The starting design is a 94-residue minibinder that rests its third, fourth and fifth helices against a largely helical face of 7,8-dihydroneopterin aldolase from an unclassified Lentisphaerota bacterium. The structures and binding effects described here may be plausible, but all are computed rather than measured.

Target sequence (possibly one domain of the protein): MDKIIIRQLELNCIIGCNPEERLAPRKLLATITLMTDTRPAATSDNLKDTVNYAALSRRLRNYAATTNFHLLETLAEQLATHCLSTPGVQGVTVVLDKPDCISQAKGAAVEITRP

Starting binder: LILSPRQRRIIEALIRALEAQGVKSEADALIVRTFRALLRGDEAEARRAYEELEAMDADEDDDTRVIHIFLDVVMLGQITERALQEAEDWIARQ

The predicted pose of the binder on its target:
């Protein structure tokens, strides 16, 4: 299955369980892998025949900016659901990275694949 | 898409705010067109206008960004309380 990859999309949202985390947004990095057939667009060279990943990225960023989930898993699930509702997307892998949230680590991430 | 009374009031106020500033761009016009279609319950026209907006690679100032965020979450069908409150707060500052 062909794939379209949005690499390290910056999301700014309230996320986490600690009281300090409930008060202000913080940055997450989302890598979105869309499973879709790219051959129709390769033939037509027409945006309408592919996933408009620039528009999808804006929608995901805008959605996340309005959320305040506690768990990365919850947000990742919602991002995946929104990706799957996009015409032409047959599957999605979401890697949602929360940098600097663990002492002495670069951060923590969740990876989900749907279906 | 079924809009609550609160969502309808917010959309009406966002349209008024855009029109009071003057519709400055084609993107602003498409945002207004999409919101008006939603208020009429014309989902096909709302989708068409929204798709035209998404085909543009328009930059947004901070004011238009707030309005565009609200439109995006409405069109996704997942309007959070934060989105409602942020839109209302922005309207109150106008």
């Amino acid at each position: 299955m062909d794939k379209i990859i949005i690499r390290q999309l910056e999301l700014n949202c309230i996320i986490g369980c600690n009281p300090e985390e409930r008060l202000a947004p913080r940055k997450l990095l989302a890598t979105i892998t869309l499973m879709t057939d790219t051959r129709p667009a390769a033939t037509s060279d027409n945006l309408k025949d592919t996933v408009n990943y620039a528009a999808l990225s804006r929608r995901l960023r805008n959605y996340a900016a309005t959320t305040n989930f506690h768990l990365l898993e919850t947000l990742a699930e919602q991002l995946a659901t929104h990706c799957l509702s996009t015409p032409g997307v047959q599957g999605v892998t979401v890697v949602l990275d929360k940098p600097d949230c663990i002492s002495q680590a670069k951060g923590a991430a969740v990876e989900i694949t749907r279906p | 898409l079924i809009l609550s009374p609160r969502q309808r009031r917010i959309i009406e106020a966002l349209i008024r705010a855009l029109e009071a500033q003057g519709v400055k761009s084609e993107a602003d016009a498409l945002i207004v067109r999409t919101f008006r279609a939603l208020l009429r319950g014309d989902e096909a026209e709302a989708r068409r206008a929204y798709e035209e907006l998404e085909a543009m690679d328009a930059d947004e100032d901070d004011d238009t960004r707030v309005i565009h965020i609200f439109l995006d979450v409405v069109m996704l069908g997942q309007i959070t309380e934060r989105a409602l409150q942020e839109a209302e707060d922005w309207i109150a500052r106008q």

At one end of the interface, the binder's Y50 and E54, on helix 3, meet target R59, with E54 forming a salt bridge. In the middle, helix 4 lays I69, D72 and L76 across target R59, N62, Y63 and H82. At the other end, the binder's T80, R82 and A83 gather around target T66. Every swap below is in the binder and is made on the working design, the best one so far.

Judged against the start, A55->M/Q78->E has a predicted hold that is neither firmer nor looser. On binder helix 3, A55 only grazes target N52, while methionine reaches target L47. In the loop after helix 4, glutamate keeps the glutamine's contact with target H82 and adds target Y63. The extra contacts bring no net benefit, and neither swap is kept.

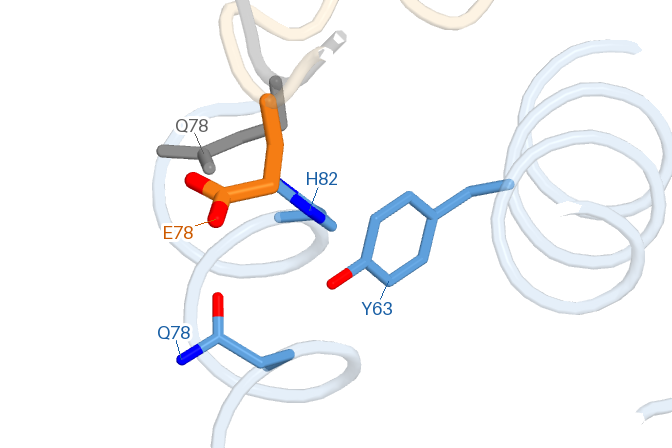
Binder Q78->E near target Y63, Q78 and H82, with the old side chain gray, the new one orange and target residues blue. Only one of the repeated predictions is pictured each time, with dashes for its possible hydrogen bonds; the discussion ignores those that don't recur across predictions.

For I69->M/D72->N, the predicted call is much weaker binding. Both helix 4 residues originally touch target N62, and D72 also hydrogen-bonds to it and lies against target R59. The variant cannot be placed reliably on the target. Removing a negative charge beside an arginine may be costly, as may trading a branched side chain for a floppier one, but the two effects cannot be separated.

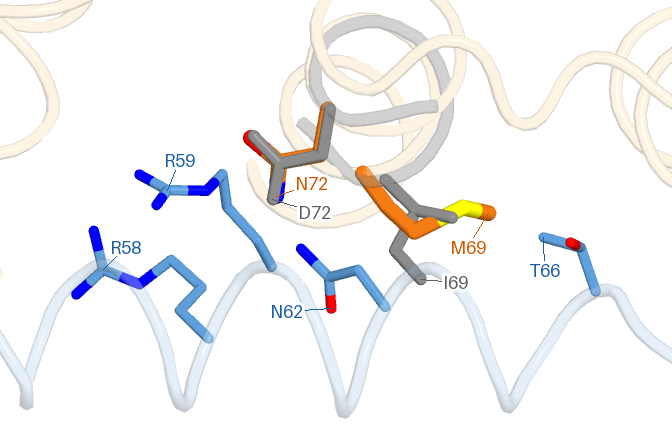
I69->M/D72->N overlaid on the working design's pose, with target R58, R59, N62 and T66.

Predicted binding after I69->Y/R82->N is sharply reduced, again with no dependable pose. Tyrosine puts a large ring where isoleucine meets target N62. On helix 5, binder R82 lies against target I14 and T66 and hydrogen-bonds to the backbone of target A65 and T67, a reach that asparagine probably cannot match.

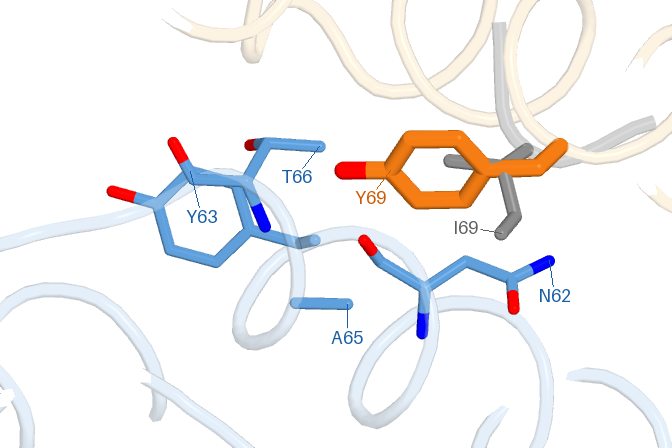
I69->Y overlaid on the working design's pose, with target N62, Y63, A65 and T66.

With A83->H alone, the modelled hold is far looser, and no convincing complex emerges. The binder's alanine sits directly against target T66. The likely lesson is that this spot on helix 5 has little room for a ring.

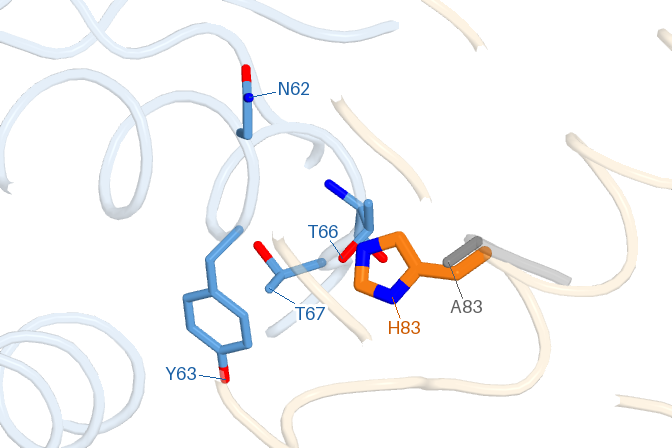
A83->H overlaid on the working design's pose, with target N62, Y63, T66 and T67.

E54->P/R82->Q is predicted to reduce binding greatly, leaving the pose uncertain. Proline removes the acid that pairs with target R59 and may distort helix 3, where E54 also makes a backbone hydrogen bond with target N52. Glutamine lacks the length and charge of R82. Either could be responsible.

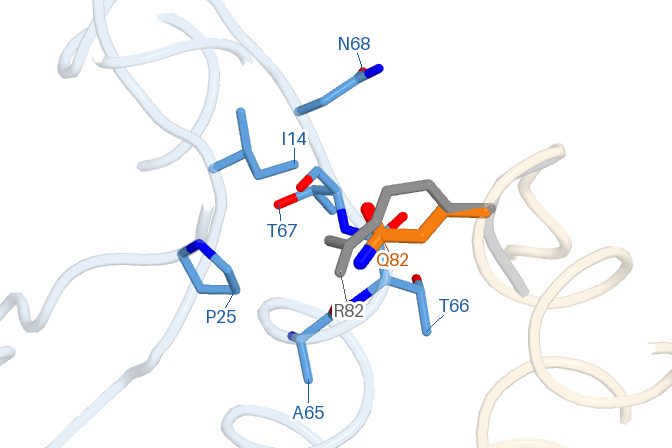
R82->Q overlaid on the working design's pose, with target I14, P25 and A65 through N68.

After E54->D, computed binding improves. Aspartate keeps the backbone hydrogen bond with target N52 and the contact with target A55. It no longer packs against target R59, but now forms salt bridges with both that arginine and target R58. Binder H68 also gains a hydrogen bond to target R58. The shorter acid seems better placed to serve both arginines, and this becomes the working design.

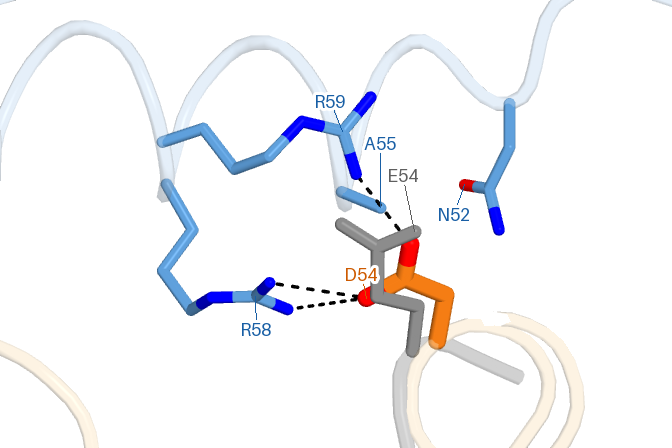
E54->D with target N52, A55, R58 and R59.

Against that design, Q78->E/E86->M has a much firmer predicted hold. Binder position 78 touches target Y63 and H82 both before and after. On helix 5, E86 has no lasting contact, whereas methionine settles against target T66, whose methyl group suits a nonpolar partner. Binder T80 stops packing on that threonine, and binder R82 loses its bond to the target T67 backbone. Since Q78->E brought no gain in its earlier pairing, methionine is the likelier contributor, though it is not tested alone. Both swaps carry forward.

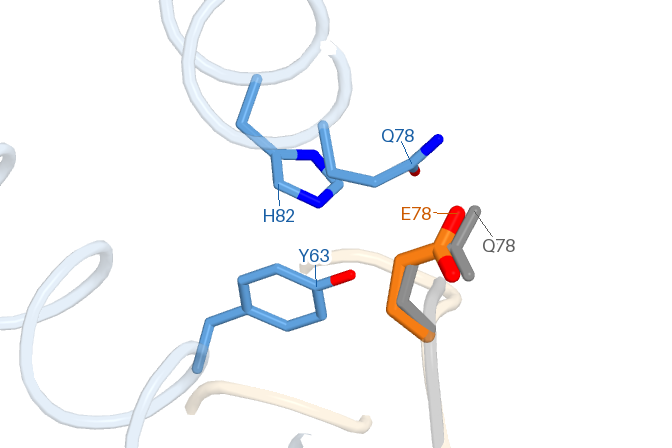
Q78->E with target Y63, Q78 and H82.

The predicted call on A83->T/M86->H is a large drop in binding. Threonine still touches target T66, but histidine gives up the methionine's contact there. Binder T80 loses its hydrogen bonds to target T66, and binder Y50 loses one to target R58. New bonds from binder E78 and R82 do not appear to compensate. Crowding at 83 and lost nonpolar contact at 86 are both plausible causes.

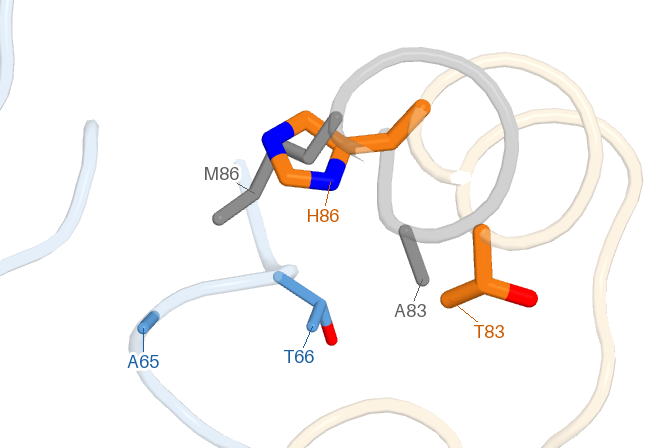
A83->T/M86->H with target A65 and T66.

Expected binding after T80->E/R82->F is greatly reduced, and the binder finds no trustworthy placement. In the loop before helix 5, T80 hydrogen-bonds to both the side chain and backbone of target T66, a geometry that glutamate may be too long to copy. Phenylalanine's ring cannot replace the bond from R82 to the target A65 backbone.

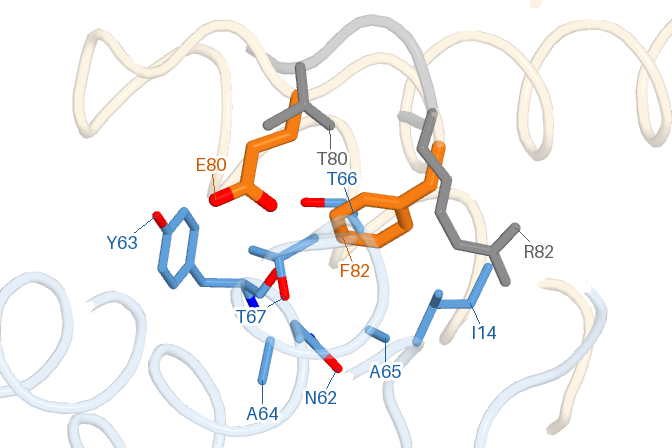
T80->E/R82->F overlaid on the working design's pose, with target I14 and N62 through T67.

V73->T/R82->A also has a far looser modelled hold and no reliable pose. On helix 4, V73 rests against target T66, and threonine makes that contact point more polar. Alanine removes most of the side chain that reaches target I14 and A65. Every replacement of binder R82 has fared badly, though always alongside another swap.

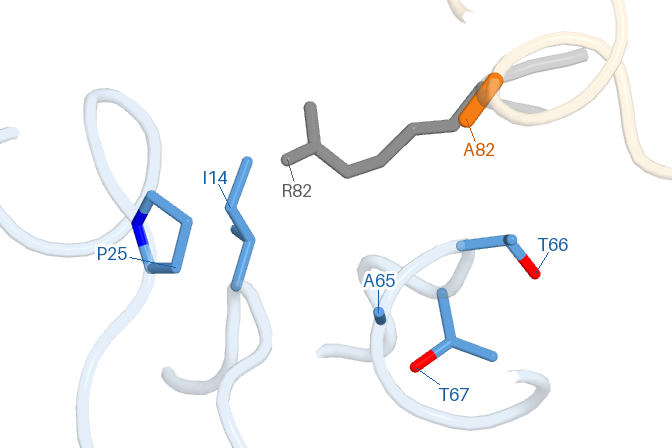
R82->A with target I14, P25, A65, T66 and T67.

D54->I is predicted to weaken binding. Isoleucine still touches target A55, but loses the backbone bond with target N52 and the salt bridges to target R58 and R59. Binder E60 picks up a bridge to target R58, while binder Y50, D72 and L76 each shed a contact. This single swap suggests that position 54 needs charge more than nonpolar bulk.

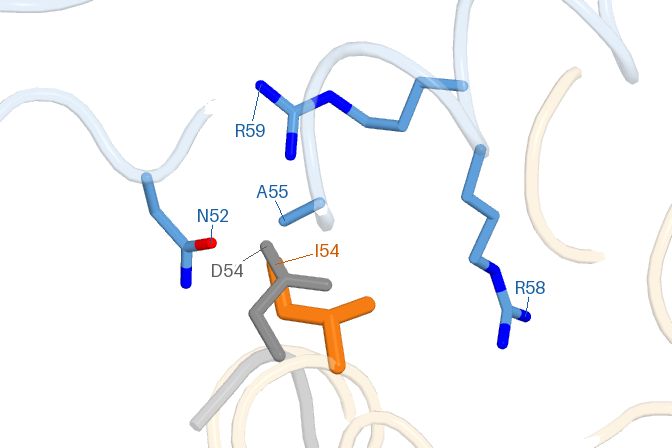
D54->I with target N52, A55, R58 and R59.

After V73->L/A83->Y, predicted binding falls steeply. Both larger residues still meet target T66, and leucine adds target Y63. Elsewhere, binder E78 gains a bond to target H82, but binder L76 slips off target Y63, D72 stops packing on target N62, and Y50 loses its bond to target R58. The added bulk may be levering the rest of the interface out of place.

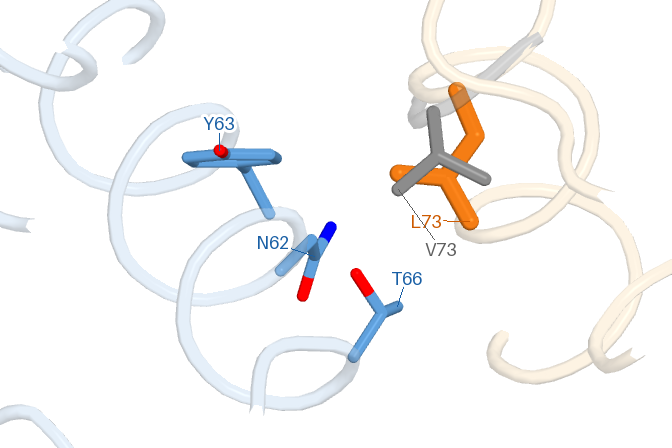
V73->L with target N62, Y63 and T66.

Compared with the working design, H68->F/L76->M has a firmer predicted hold. Both sit on helix 4. H68 by now only brushes target R58 and N62, whereas phenylalanine lies against R58, a favorable arrangement for a ring and an arginine. Methionine keeps the leucine's contacts with target R59 and Y63 and extends to target H82. Binder E78 gains a hydrogen bond to that histidine, while binder T80 loses one to the target T66 side chain. The credit belongs to the pair, and both join the working design.

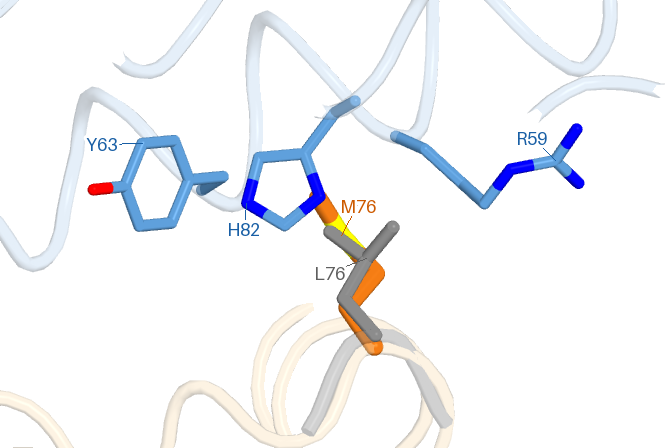
L76->M with target R59, Y63 and H82.

For D54->A/D72->I, the predicted call is much poorer binding, with no settled pose. Binder D54 bridges target R58 and R59, while binder D72 now bridges target R58 and hydrogen-bonds to target N62. Removing both acids probably leaves the arginines short of countercharge.

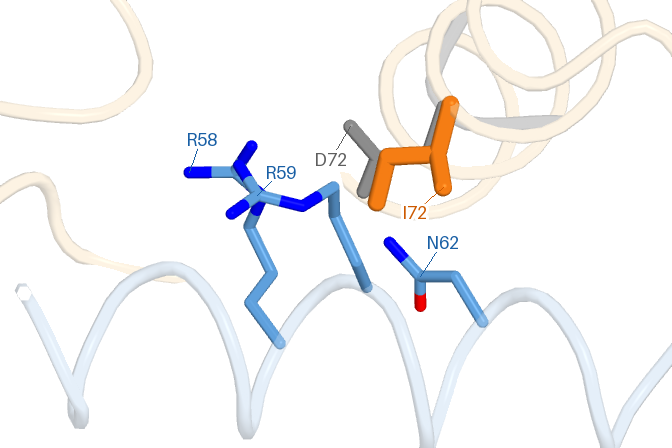
D72->I overlaid on the working design's pose, with target R58, R59 and N62.

Computed binding after D59->E/R65->K is about unchanged. Binder position 59, in a loop, makes no persistent contact with either acid. On helix 4, binder R65 sits close to the like charge of target R61, and lysine has no stable contact at all. Easing that encounter brings no evident gain, so neither swap is kept.

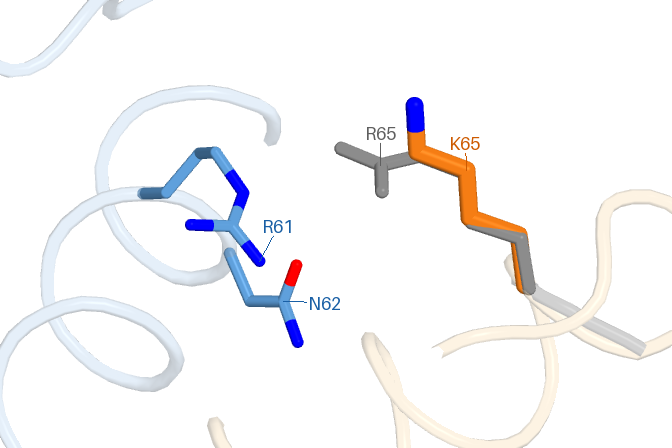
R65->K with target R61 and N62.

R65->L/T80->D has a far looser predicted hold, and its placement is uncertain. Leucine removes the positive charge near target R61, which might be expected to help. Aspartate replaces the threonine that hydrogen-bonds to the target T66 backbone. Both designs with an acid at binder position 80 fare badly, which casts suspicion there without clearing the leucine.

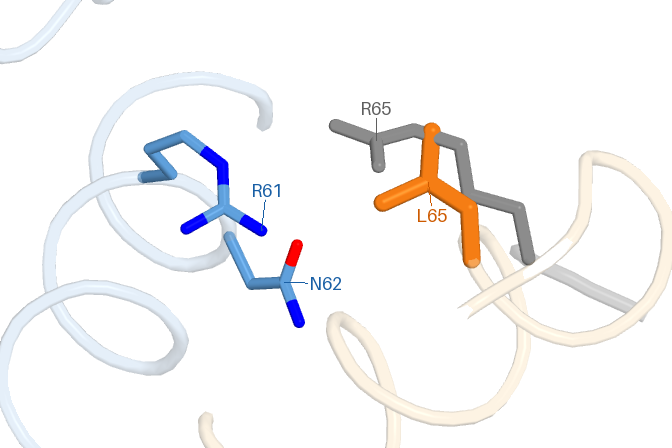
R65->L overlaid on the working design's pose, with target R61 and N62.

The best design overall carries E54->D/H68->F/L76->M/Q78->E/E86->M. It is predicted to bind far better than the start, with a confidently modelled interface.

Final binder: LILSPRQRRIIEALIRALEAQGVKSEADALIVRTFRALLRGDEAEARRAYEELDAMDADEDDDTRVIFIFLDVVMMGEITERALQMAEDWIARQ

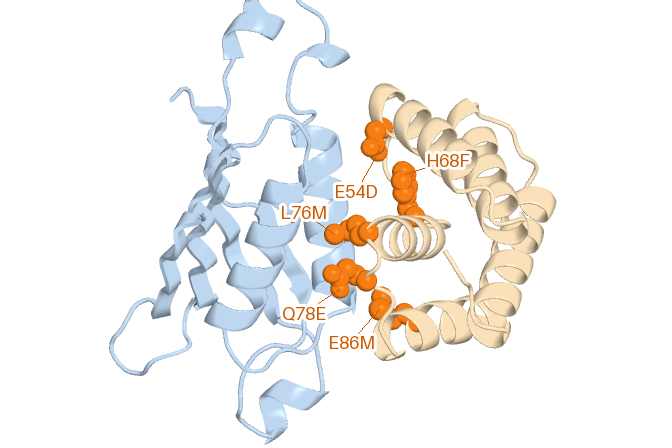
The final complex, with the target pale blue, the binder pale orange and side chains that differ from the start shown as orange spheres.

Around target R58 and R59, the predictions favor acids on the binder. The clearest case is position 54, where aspartate beats both glutamate and isoleucine. Binder D72 adds another salt bridge and a hydrogen bond to target N62, with Y50, F68 and I69 supplying the surrounding packing. Beside target Y63 and H82, the favored design has a flexible nonpolar M76 and a hydrogen-bonding E78.

Around target T66, the predictions favor a close fit: valine at binder position 73, alanine at 83 and methionine at 86, with T80 and R82 bonding to the target's backbone. They argue against stripping the acids or enlarging position 83 and, on the evidence of paired swaps only, against replacing R82 or putting an acid at 80.